Nanobody design against a Bacillaceae sporulation protein

The target is a sporulation protein from Bacillaceae, possibly a single domain of it.

Target sequence: MERVSKNLTFERDGLMDRTIGYLREIISNYTDQYPEAQEIYNKIKSGHFHSEEELVNKLSGKEARLLNHILPQEIKHAKEASDTERVTQLSEVYELILI

Starting nanobody (VHH), numbered sequentially along the chain: EVQLQASGGGLVQAGGSLRLSCAASGRTSSIGVIAWFRQAPGKEREFVTAIRWSDGSTSYTDSVKGRFTISRDNAKNTVYLEMNSLKPEDTAVYYCATDNSSYGGIVTREKWYEYWGQGTQVTVSS

Here is the predicted structure of the unmutated complex.
């Protein structure tokens, strides 16, 4: 692995790690109810993503729809808890599903 | 498992109206969202509008808001697209698409729709 701009690469990887962590937490609450939640969880666990666009591009239609269904309420919860980083990262994923 | 049949296309003058139909058959009990996409010559297929089966909620791309109306008839498993105030820029092959998710959210990328009908040509002359 070559690291010419270590700070930029490390910061970008760190943000993606946070996004993955937030998604893993929320999706794990839905795996009992939705088979698609388990599929998303498995992709997040086994995949390596350099951007939110790359992650969204790997989703199936059923998986994208499940995230469209659950993200608004999870973003609302994060706002109520004043968790601004969670709001930001989840909202970025949500906006990519809607485009 | 789901088959879609789009119909109702044709040639119309600018300012005119058309009504497209998308009839679903097969395993229709799990339809979540039916969407219309269109593809103009030389362009990628783009999202136009969709309706969620469960509650009738809709979404429209900005260029058709106020001119196009999507509606459903659950008894006939059919979705309609009323197109009014048509412009030459609306010229395209129109496709309907769906996914078998009963809770379905409206999503706008073509790759997220599993089942597609054959297209129907809409041509708007100036």
């Amino acid at each position: 692995m070559e690291r010419v701009s270590k700070n930029l690469t490390f910061e970008r990887d760190g943000l993606m790690d946070r996004t993955i962590g937030y998604l893993r937490e929320i999706i794990s609450n839905y795996t009992d109810q939705y088979p698609e939640a388990q599929e998303i969880y498995n992709k997040i666990k086994s995949g390596h993503f350099h951007s939110e666009e790359e992650l969204v591009n790997k989703l199936s239609g059923k998986e994208a729809r499940l995230l469209n269904h659950i993200l608004p309420q999870e973003i609302k919860h994060a706002k109520e808890a004043s968790d601004t980083e969670r709001v930001t990262q989840l909202s970025e994923v949500y906006e990519l599903i809607l485009i | 498992e789901v088959q879609l049949q789009a119909s109702g296309g044709g040639l119309v003058q600018a300012g005119g109206s058309l009504r497209l139909s998308c009839a679903a058959s097969g395993r229709t009990s799990s339809i979540g969202v039916i969407a219309w996409f269109r593809q103009a010559p030389g362009k990628e297929r783009e999202f136009v509008t969709a309706i969620r089966w469960s509650d009738g909620s809709t979404s429209y791309t900005d260029s058709v808001k106020g001119r196009f109306t999507i509606s459903r008839d659950n008894a006939k498993n059919t979705v309609y697209l009323e197109m009014n105030s048509l412009k030459p820029e609306d010229t395209a092959v129109y496709y309907c698409a769906t996914d078998n998710s009963s809770y379905g959210g409206i999503v706008t990328r073509e790759k997220w729709y599993e089942y597609w009908g054959q297209g129907t040509q809409v041509t708007v002359s100036s």

Every structure and every mutation's effect described here is computed, not measured.

Trial 1. Three CDR3 mutations go into the starting nanobody: arginine in place of Tyr103, tyrosine in place of Thr108 and phenylalanine in place of Tyr113. The variant underperforms in silico. Originally, Tyr103 lies against the target's Tyr34, Glu36, Arg65, Leu66 and His69 and hydrogen-bonds to Glu36 and the Lys62 backbone. Thr108 bonds to the backbone of target Leu98 and Ile99, while Tyr113 only grazes Arg65. The variant has no reliable pose, and no single mutation can be blamed.

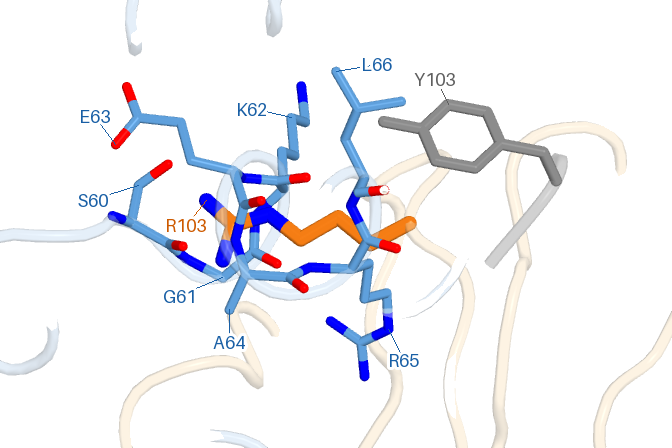
Arginine in place of Tyr103, overlaid on the earlier pose near target Lys62, Arg65 and Leu66, with the old side chain gray, the new one orange and the target's residues blue. These views use one predicted model apiece and draw its polar contacts as dashes; the discussion ignores those that don't recur across predictions.

Trial 2. With valine in place of Asp99 in CDR3, predicted affinity decreases. The aspartate forms a salt bridge with Arg65, on a target helix, which uncharged valine cannot do. Valine may offer too little packing to make up for that loss in this design, though no dependable pose emerges to confirm it.

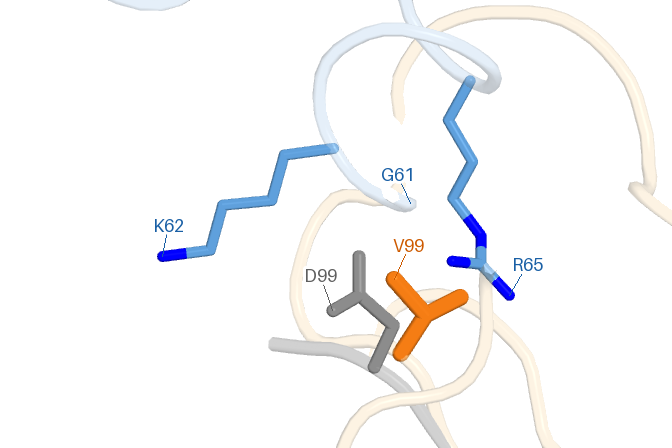
Valine in place of Asp99, overlaid on the earlier pose beside target Gly61, Lys62 and Arg65.

Trial 3. Asparagine in place of Trp112 in CDR3 is predicted to be deleterious. The tryptophan covers the target's Val56, Ser60, Gly61, Ala64 and Ile97 and hydrogen-bonds to the backbone of Leu59. A small polar side chain probably cannot fill this largely nonpolar patch, and the variant cannot be placed on the target with confidence.

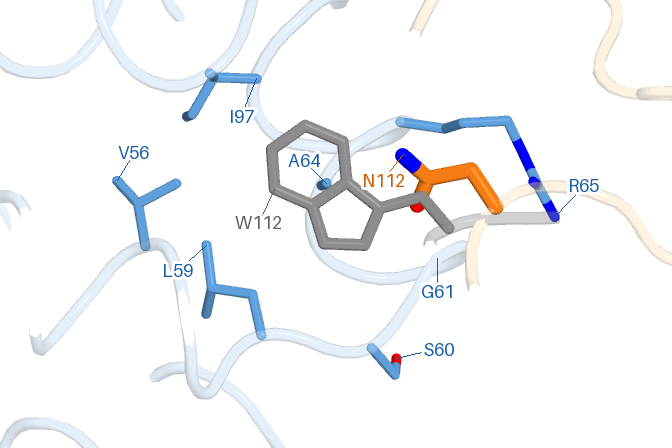
Asparagine in place of Trp112, with target Val56, Leu59, Gly61, Ala64 and Ile97.

Trial 4. Tryptophan in place of Ser59 in CDR2 is expected to enhance affinity. The serine makes no lasting contact, whereas the large indole ring reaches Leu98 in the target's C-terminal tail. Burying this hydrophobic side chain is a plausible source of the gain. The variant becomes the best design so far.

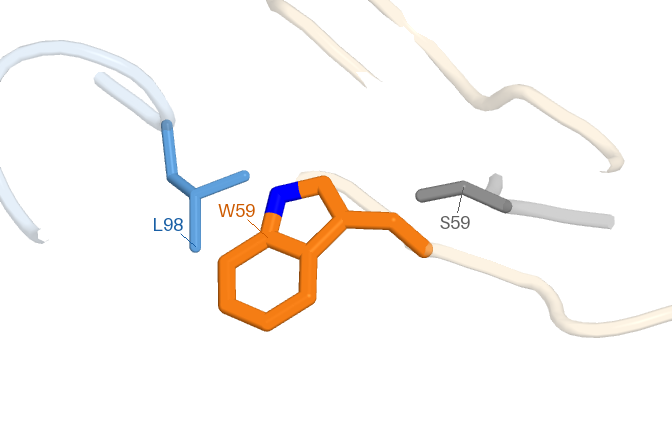
Tryptophan in place of Ser59, with target Leu98.

Trial 5. With methionine in place of Val107 in CDR3, the design ranks higher. Valine touches the target's Ala64, Arg65 and Ile97; the longer, flexible methionine keeps these and adds Asn68 and Leu98, which suggests a better fit between helix and tail. The pose also shifts. The binder's Asn100 and Ser101 meet Arg65, and its Gly105 backbone bonds to Asn68, while Trp59 leaves Leu98 and Tyr103 leaves Tyr34 and Glu36. Met107 is carried forward alongside Trp59.

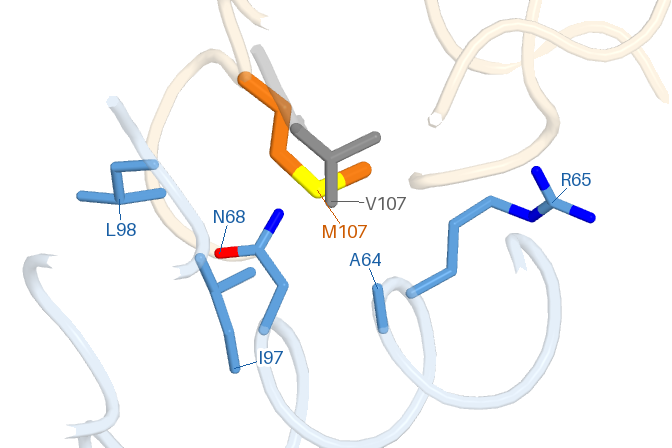
Methionine in place of Val107, with target Ala64, Arg65, Asn68, Ile97 and Leu98.

Trial 6. Glycine in place of Asp99, lysine in place of Gly104 and serine in place of Thr108, all in CDR3, together lower predicted affinity sharply. In the best design so far, Asp99 rests on the target's Arg65, Gly104 skims Asn68, Pro72 and Tyr94, and Thr108 hydrogen-bonds to the Leu98 backbone. Lost packing at 99 or crowding at 104 could be responsible, but the variant has no credible pose and the effects cannot be separated.

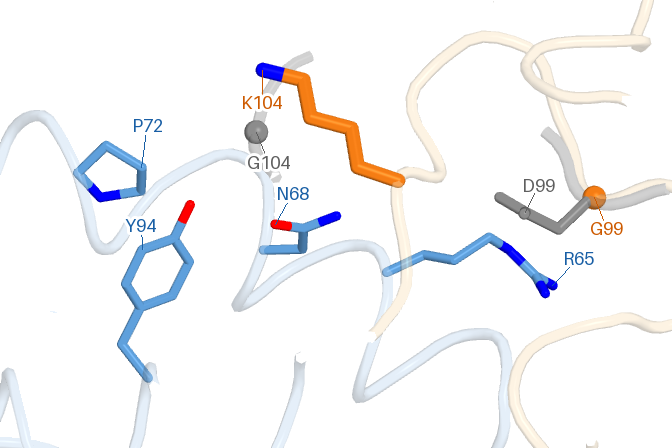
Lysine in place of Gly104 and glycine in place of Asp99, overlaid on the earlier pose near target Arg65, Asn68, Pro72 and Tyr94.

Trial 7. This trial combines isoleucine in place of Val33 in CDR1 with proline in place of Asn100 and glycine in place of Thr108 in CDR3. It outperforms the best design so far in silico. Neither residue at 33 has a steady contact, and Pro100 keeps the asparagine's packing on target Arg65 without its hydrogen bond. The backbone at 108 now pairs with target Ile97 instead of Leu98.

The target's terminal Ile99 gains a backbone bond with the binder's Ile106 and packs against Trp59 and framework Phe47, although it loses Arg109, and Met107 lets go of Ile97 and Leu98. A better seated tail may explain the gain, but no one mutation can take the credit. All three are kept.

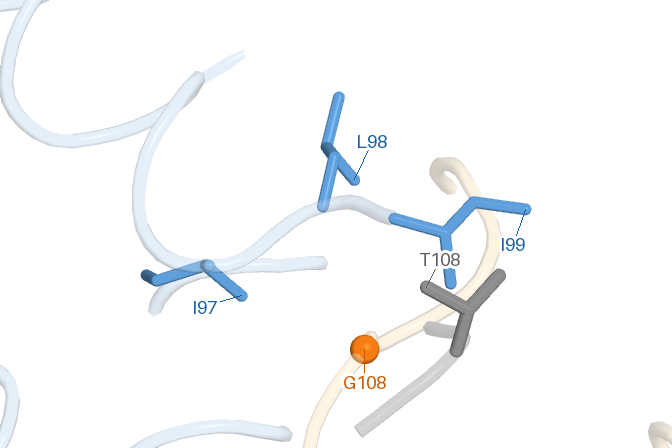
Glycine in place of Thr108, with target Ile97, Leu98 and Ile99.

Trial 8. Asparagine in place of Trp112, now on the updated design, ranks far lower. The tryptophan still covers the target's Val56, Gly61, Ala64 and Ile97 and bonds to the Leu59 backbone, and without it there is again no trustworthy pose. The mutations gathered elsewhere apparently do not replace this anchor.

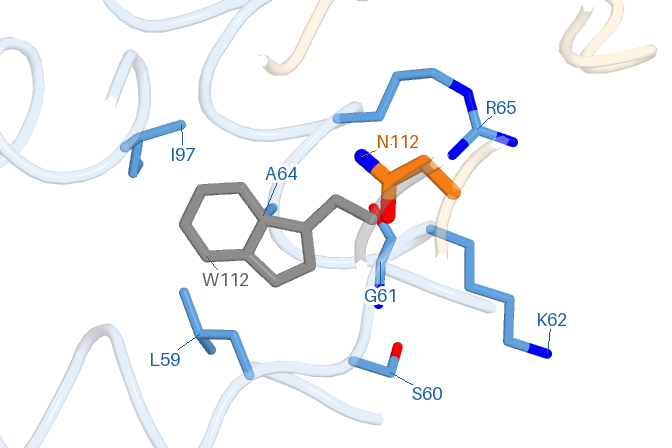
Asparagine in place of Trp112, with target Leu59, Gly61, Ala64, Arg65 and Ile97.

Trial 9. Methionine in place of Ile34 in CDR1 is predicted to be neutral. Neither residue makes steady contact with the target, so exchanging one hydrophobic side chain for another probably matters little to the interface. Ile34 stays.

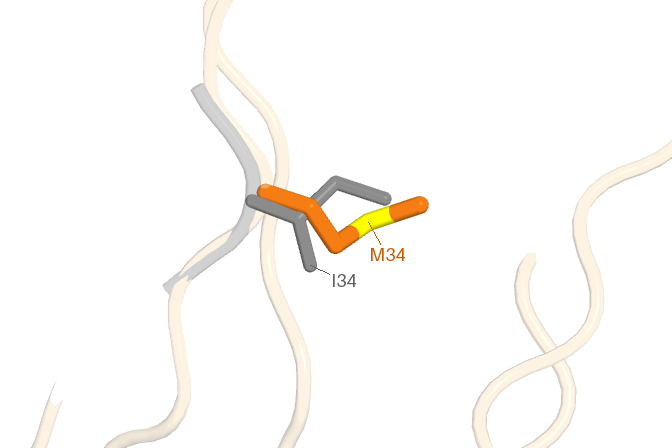
Methionine in place of Ile34, with no target residue close enough to be drawn.

Trial 10. CDR3 receives glutamate in place of Pro100, threonine in place of Ser101 and arginine in place of Gly105. The combination is expected to reduce affinity greatly. Glu100 and Thr101 both lie against target Arg65, but the glutamate forms no salt bridge. Arg105 keeps the glycine's backbone bond to Asn68, loses the one to Tyr94, and presses on Tyr94 and Leu98. The target's Ile99 also parts from the binder's Phe47 and Ile106. Added bulk may displace the tail, though this trial cannot isolate the cause.

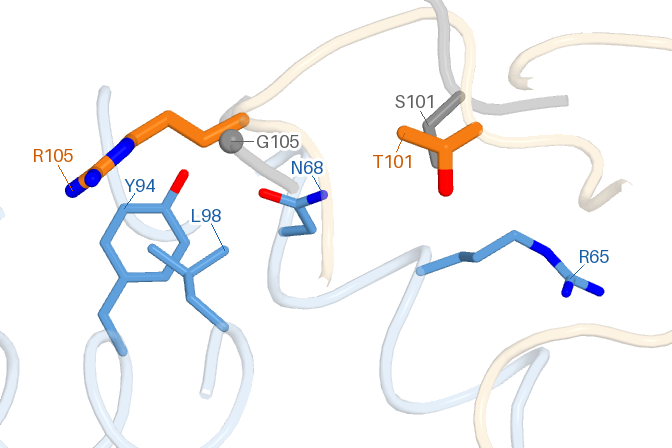
Arginine in place of Gly105 and threonine in place of Ser101, with target Arg65, Asn68, Tyr94 and Leu98.

Trial 11. With phenylalanine in place of Lys111 in CDR3, the design underperforms badly in silico. The lysine hydrogen-bonds to the backbone of target Asn57, and phenylalanine has no side-chain donor to do the same. The position seems to suit a flexible polar residue, but the variant yields no firm pose to check this against.

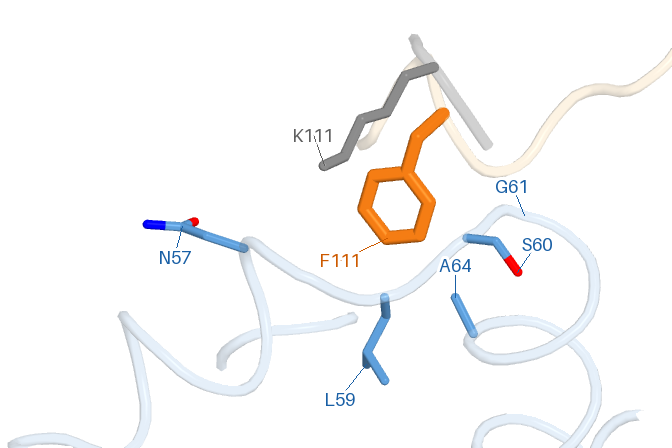
Phenylalanine in place of Lys111, overlaid on the earlier pose near target Asn57, Leu59, Ser60 and Gly61.

Trial 12. Isoleucine in place of Arg109 in CDR3 brings a large decrease in predicted affinity. Arginine hydrogen-bonds to the target's Asn57, which the shorter, nonpolar isoleucine hardly reaches. The binder's Met107 regains contact with Ile97, but this apparently does not offset the lost polar link. Arg109 is retained.

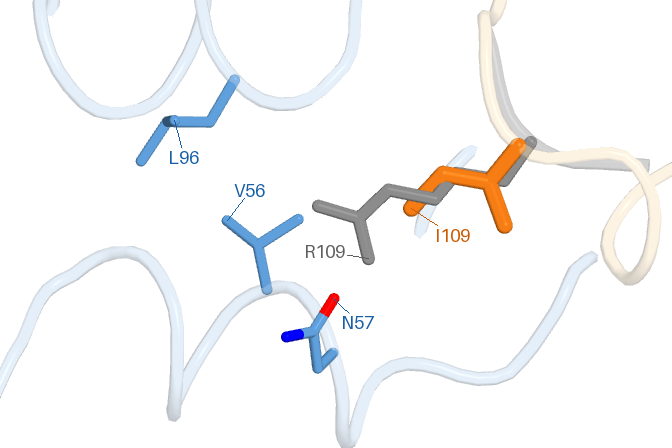
Isoleucine in place of Arg109, with target Val56, Asn57 and Leu96.

Trial 13. Arginine in place of Gly105, this time alone, is predicted to be strongly deleterious. As in trial 10, the backbone bond to target Asn68 survives and the one to Tyr94 disappears. The new side chain leans on Leu98 and the binder's Met107 touches Ile97, without rescuing the design. Glycine probably lets the loop come close enough to make both bonds, and this mutation could by itself account for much of the drop in trial 10.

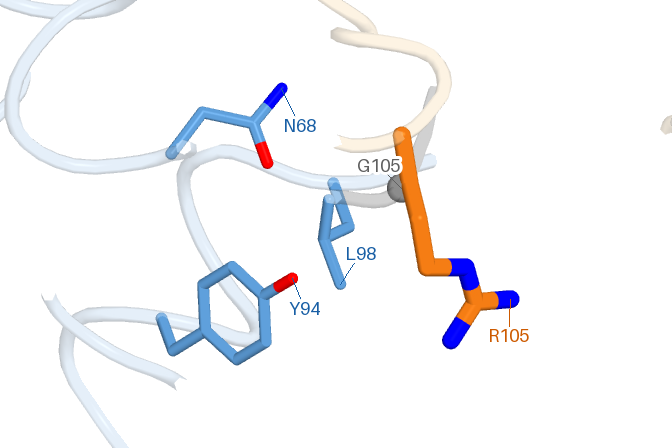
Arginine in place of Gly105, with target Asn68, Tyr94 and Leu98.

Trial 14. With leucine in place of Gly108 in CDR3, the variant ranks much lower. The backbone bond with target Ile97 persists and leucine adds packing on the target's Ile99, but the binder's Met107 loses Arg65. The extra hydrophobic contact may come at the cost of distorting a closely fitted loop.

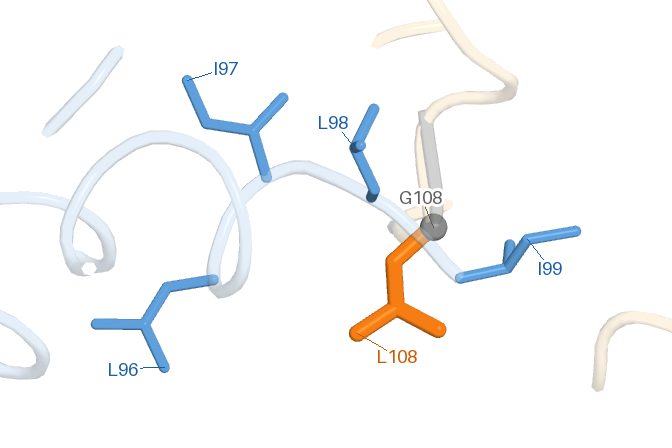
Leucine in place of Gly108, with target Leu96, Ile97, Leu98 and Ile99.

Trial 15. With isoleucine in place of the binder's Asp99, predicted affinity increases. The salt bridge to target Arg65 goes, but packing on that residue remains, plausibly along its nonpolar stem. Ser101 and the Tyr103 backbone gain hydrogen bonds to Asn68 and Met107 returns to Ile97, while the Trp112 backbone loses its bond to Arg65.

This salt bridge is therefore dispensable here, despite the result with valine in trial 2. Isoleucine's extra carbon or the changed surroundings could explain the difference. The variant becomes the best design so far.

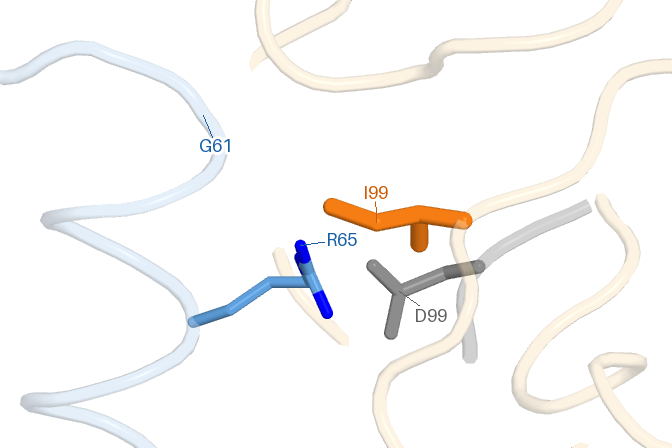
Isoleucine in place of Asp99, with target Gly61 and Arg65.

Trial 16. Alanine in place of Gly108 is expected to reduce affinity substantially. Like leucine, it keeps the backbone bond with target Ile97 and touches the target's Ile99. Elsewhere, the binder's Ser101 loses its bond to Asn68, and Arg109 its bond to the Leu96 backbone. Since even a methyl group is costly, this pose probably depends on glycine's minimal size or its backbone freedom.

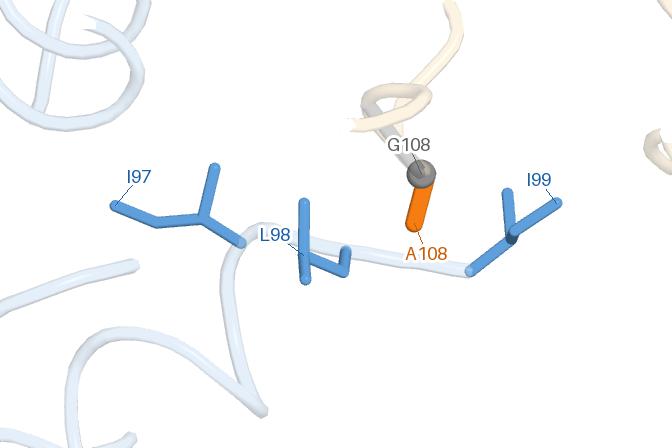
Alanine in place of Gly108, with target Ile97, Leu98 and Ile99.

Trial 17. Asparagine in place of Ser101 in CDR3 leaves predicted affinity about the same. Serine lies against target Arg65 and bonds to Asn68, whereas asparagine merely brushes Arg65. The neighboring Ser102 takes over both roles, which may offset this and the contacts lost by Pro100 and Tyr103. Ser101 is kept.

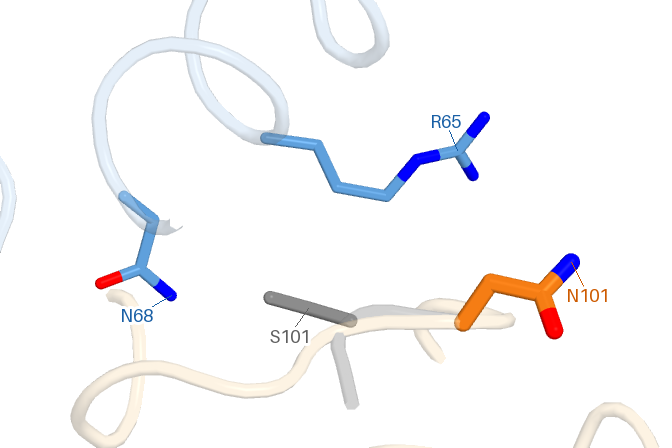
Asparagine in place of Ser101, with target Arg65 and Asn68.

The best design overall comes from trial 15. It carries Ile33, Trp59, Ile99, Pro100, Met107 and Gly108, ranks far higher than the starting nanobody, and has a confidently predicted interface.

Final sequence: EVQLQASGGGLVQAGGSLRLSCAASGRTSSIGIIAWFRQAPGKEREFVTAIRWSDGSTWYTDSVKGRFTISRDNAKNTVYLEMNSLKPEDTAVYYCATIPSSYGGIMGREKWYEYWGQGTQVTVSS

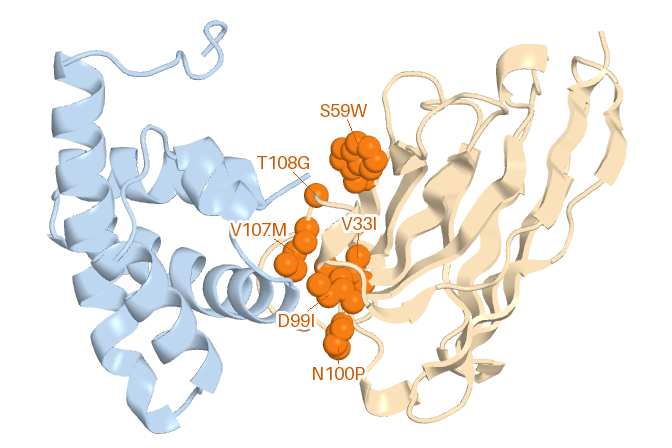
The whole final complex, with the target pale blue, the binder pale orange and the side chains that differ from the start as orange spheres.

Against this target, the predictions favor an interface carried mainly by CDR3, with hydrophobic side chains at its center. These are a large aromatic at binder position 112 over the target's Val56, Gly61, Ala64 and Ile97, and methionine at 107 against Ala64, Arg65, Asn68 and Ile97. Target Arg65 is packed by the binder's Ile99, Pro100 and Ser101 and forms a salt bridge with Glu114, which no trial tests. The target's terminal Ile99 rests against the binder's Phe47, Trp59 and Ile106.

Around this center, the predictions favor long hydrogen-bond donors at binder positions 109 and 111, facing target Asn57. They also favor glycine at 105 and 108, where the binder's backbone bonds to Asn68, Tyr94 and Ile97. Positions 34 and 101 tolerate the conservative swaps tried. The changes to avoid are a small polar residue at 112, nonpolar residues at 109 or 111, and added side chains at 105 or 108, even when they bring new contacts.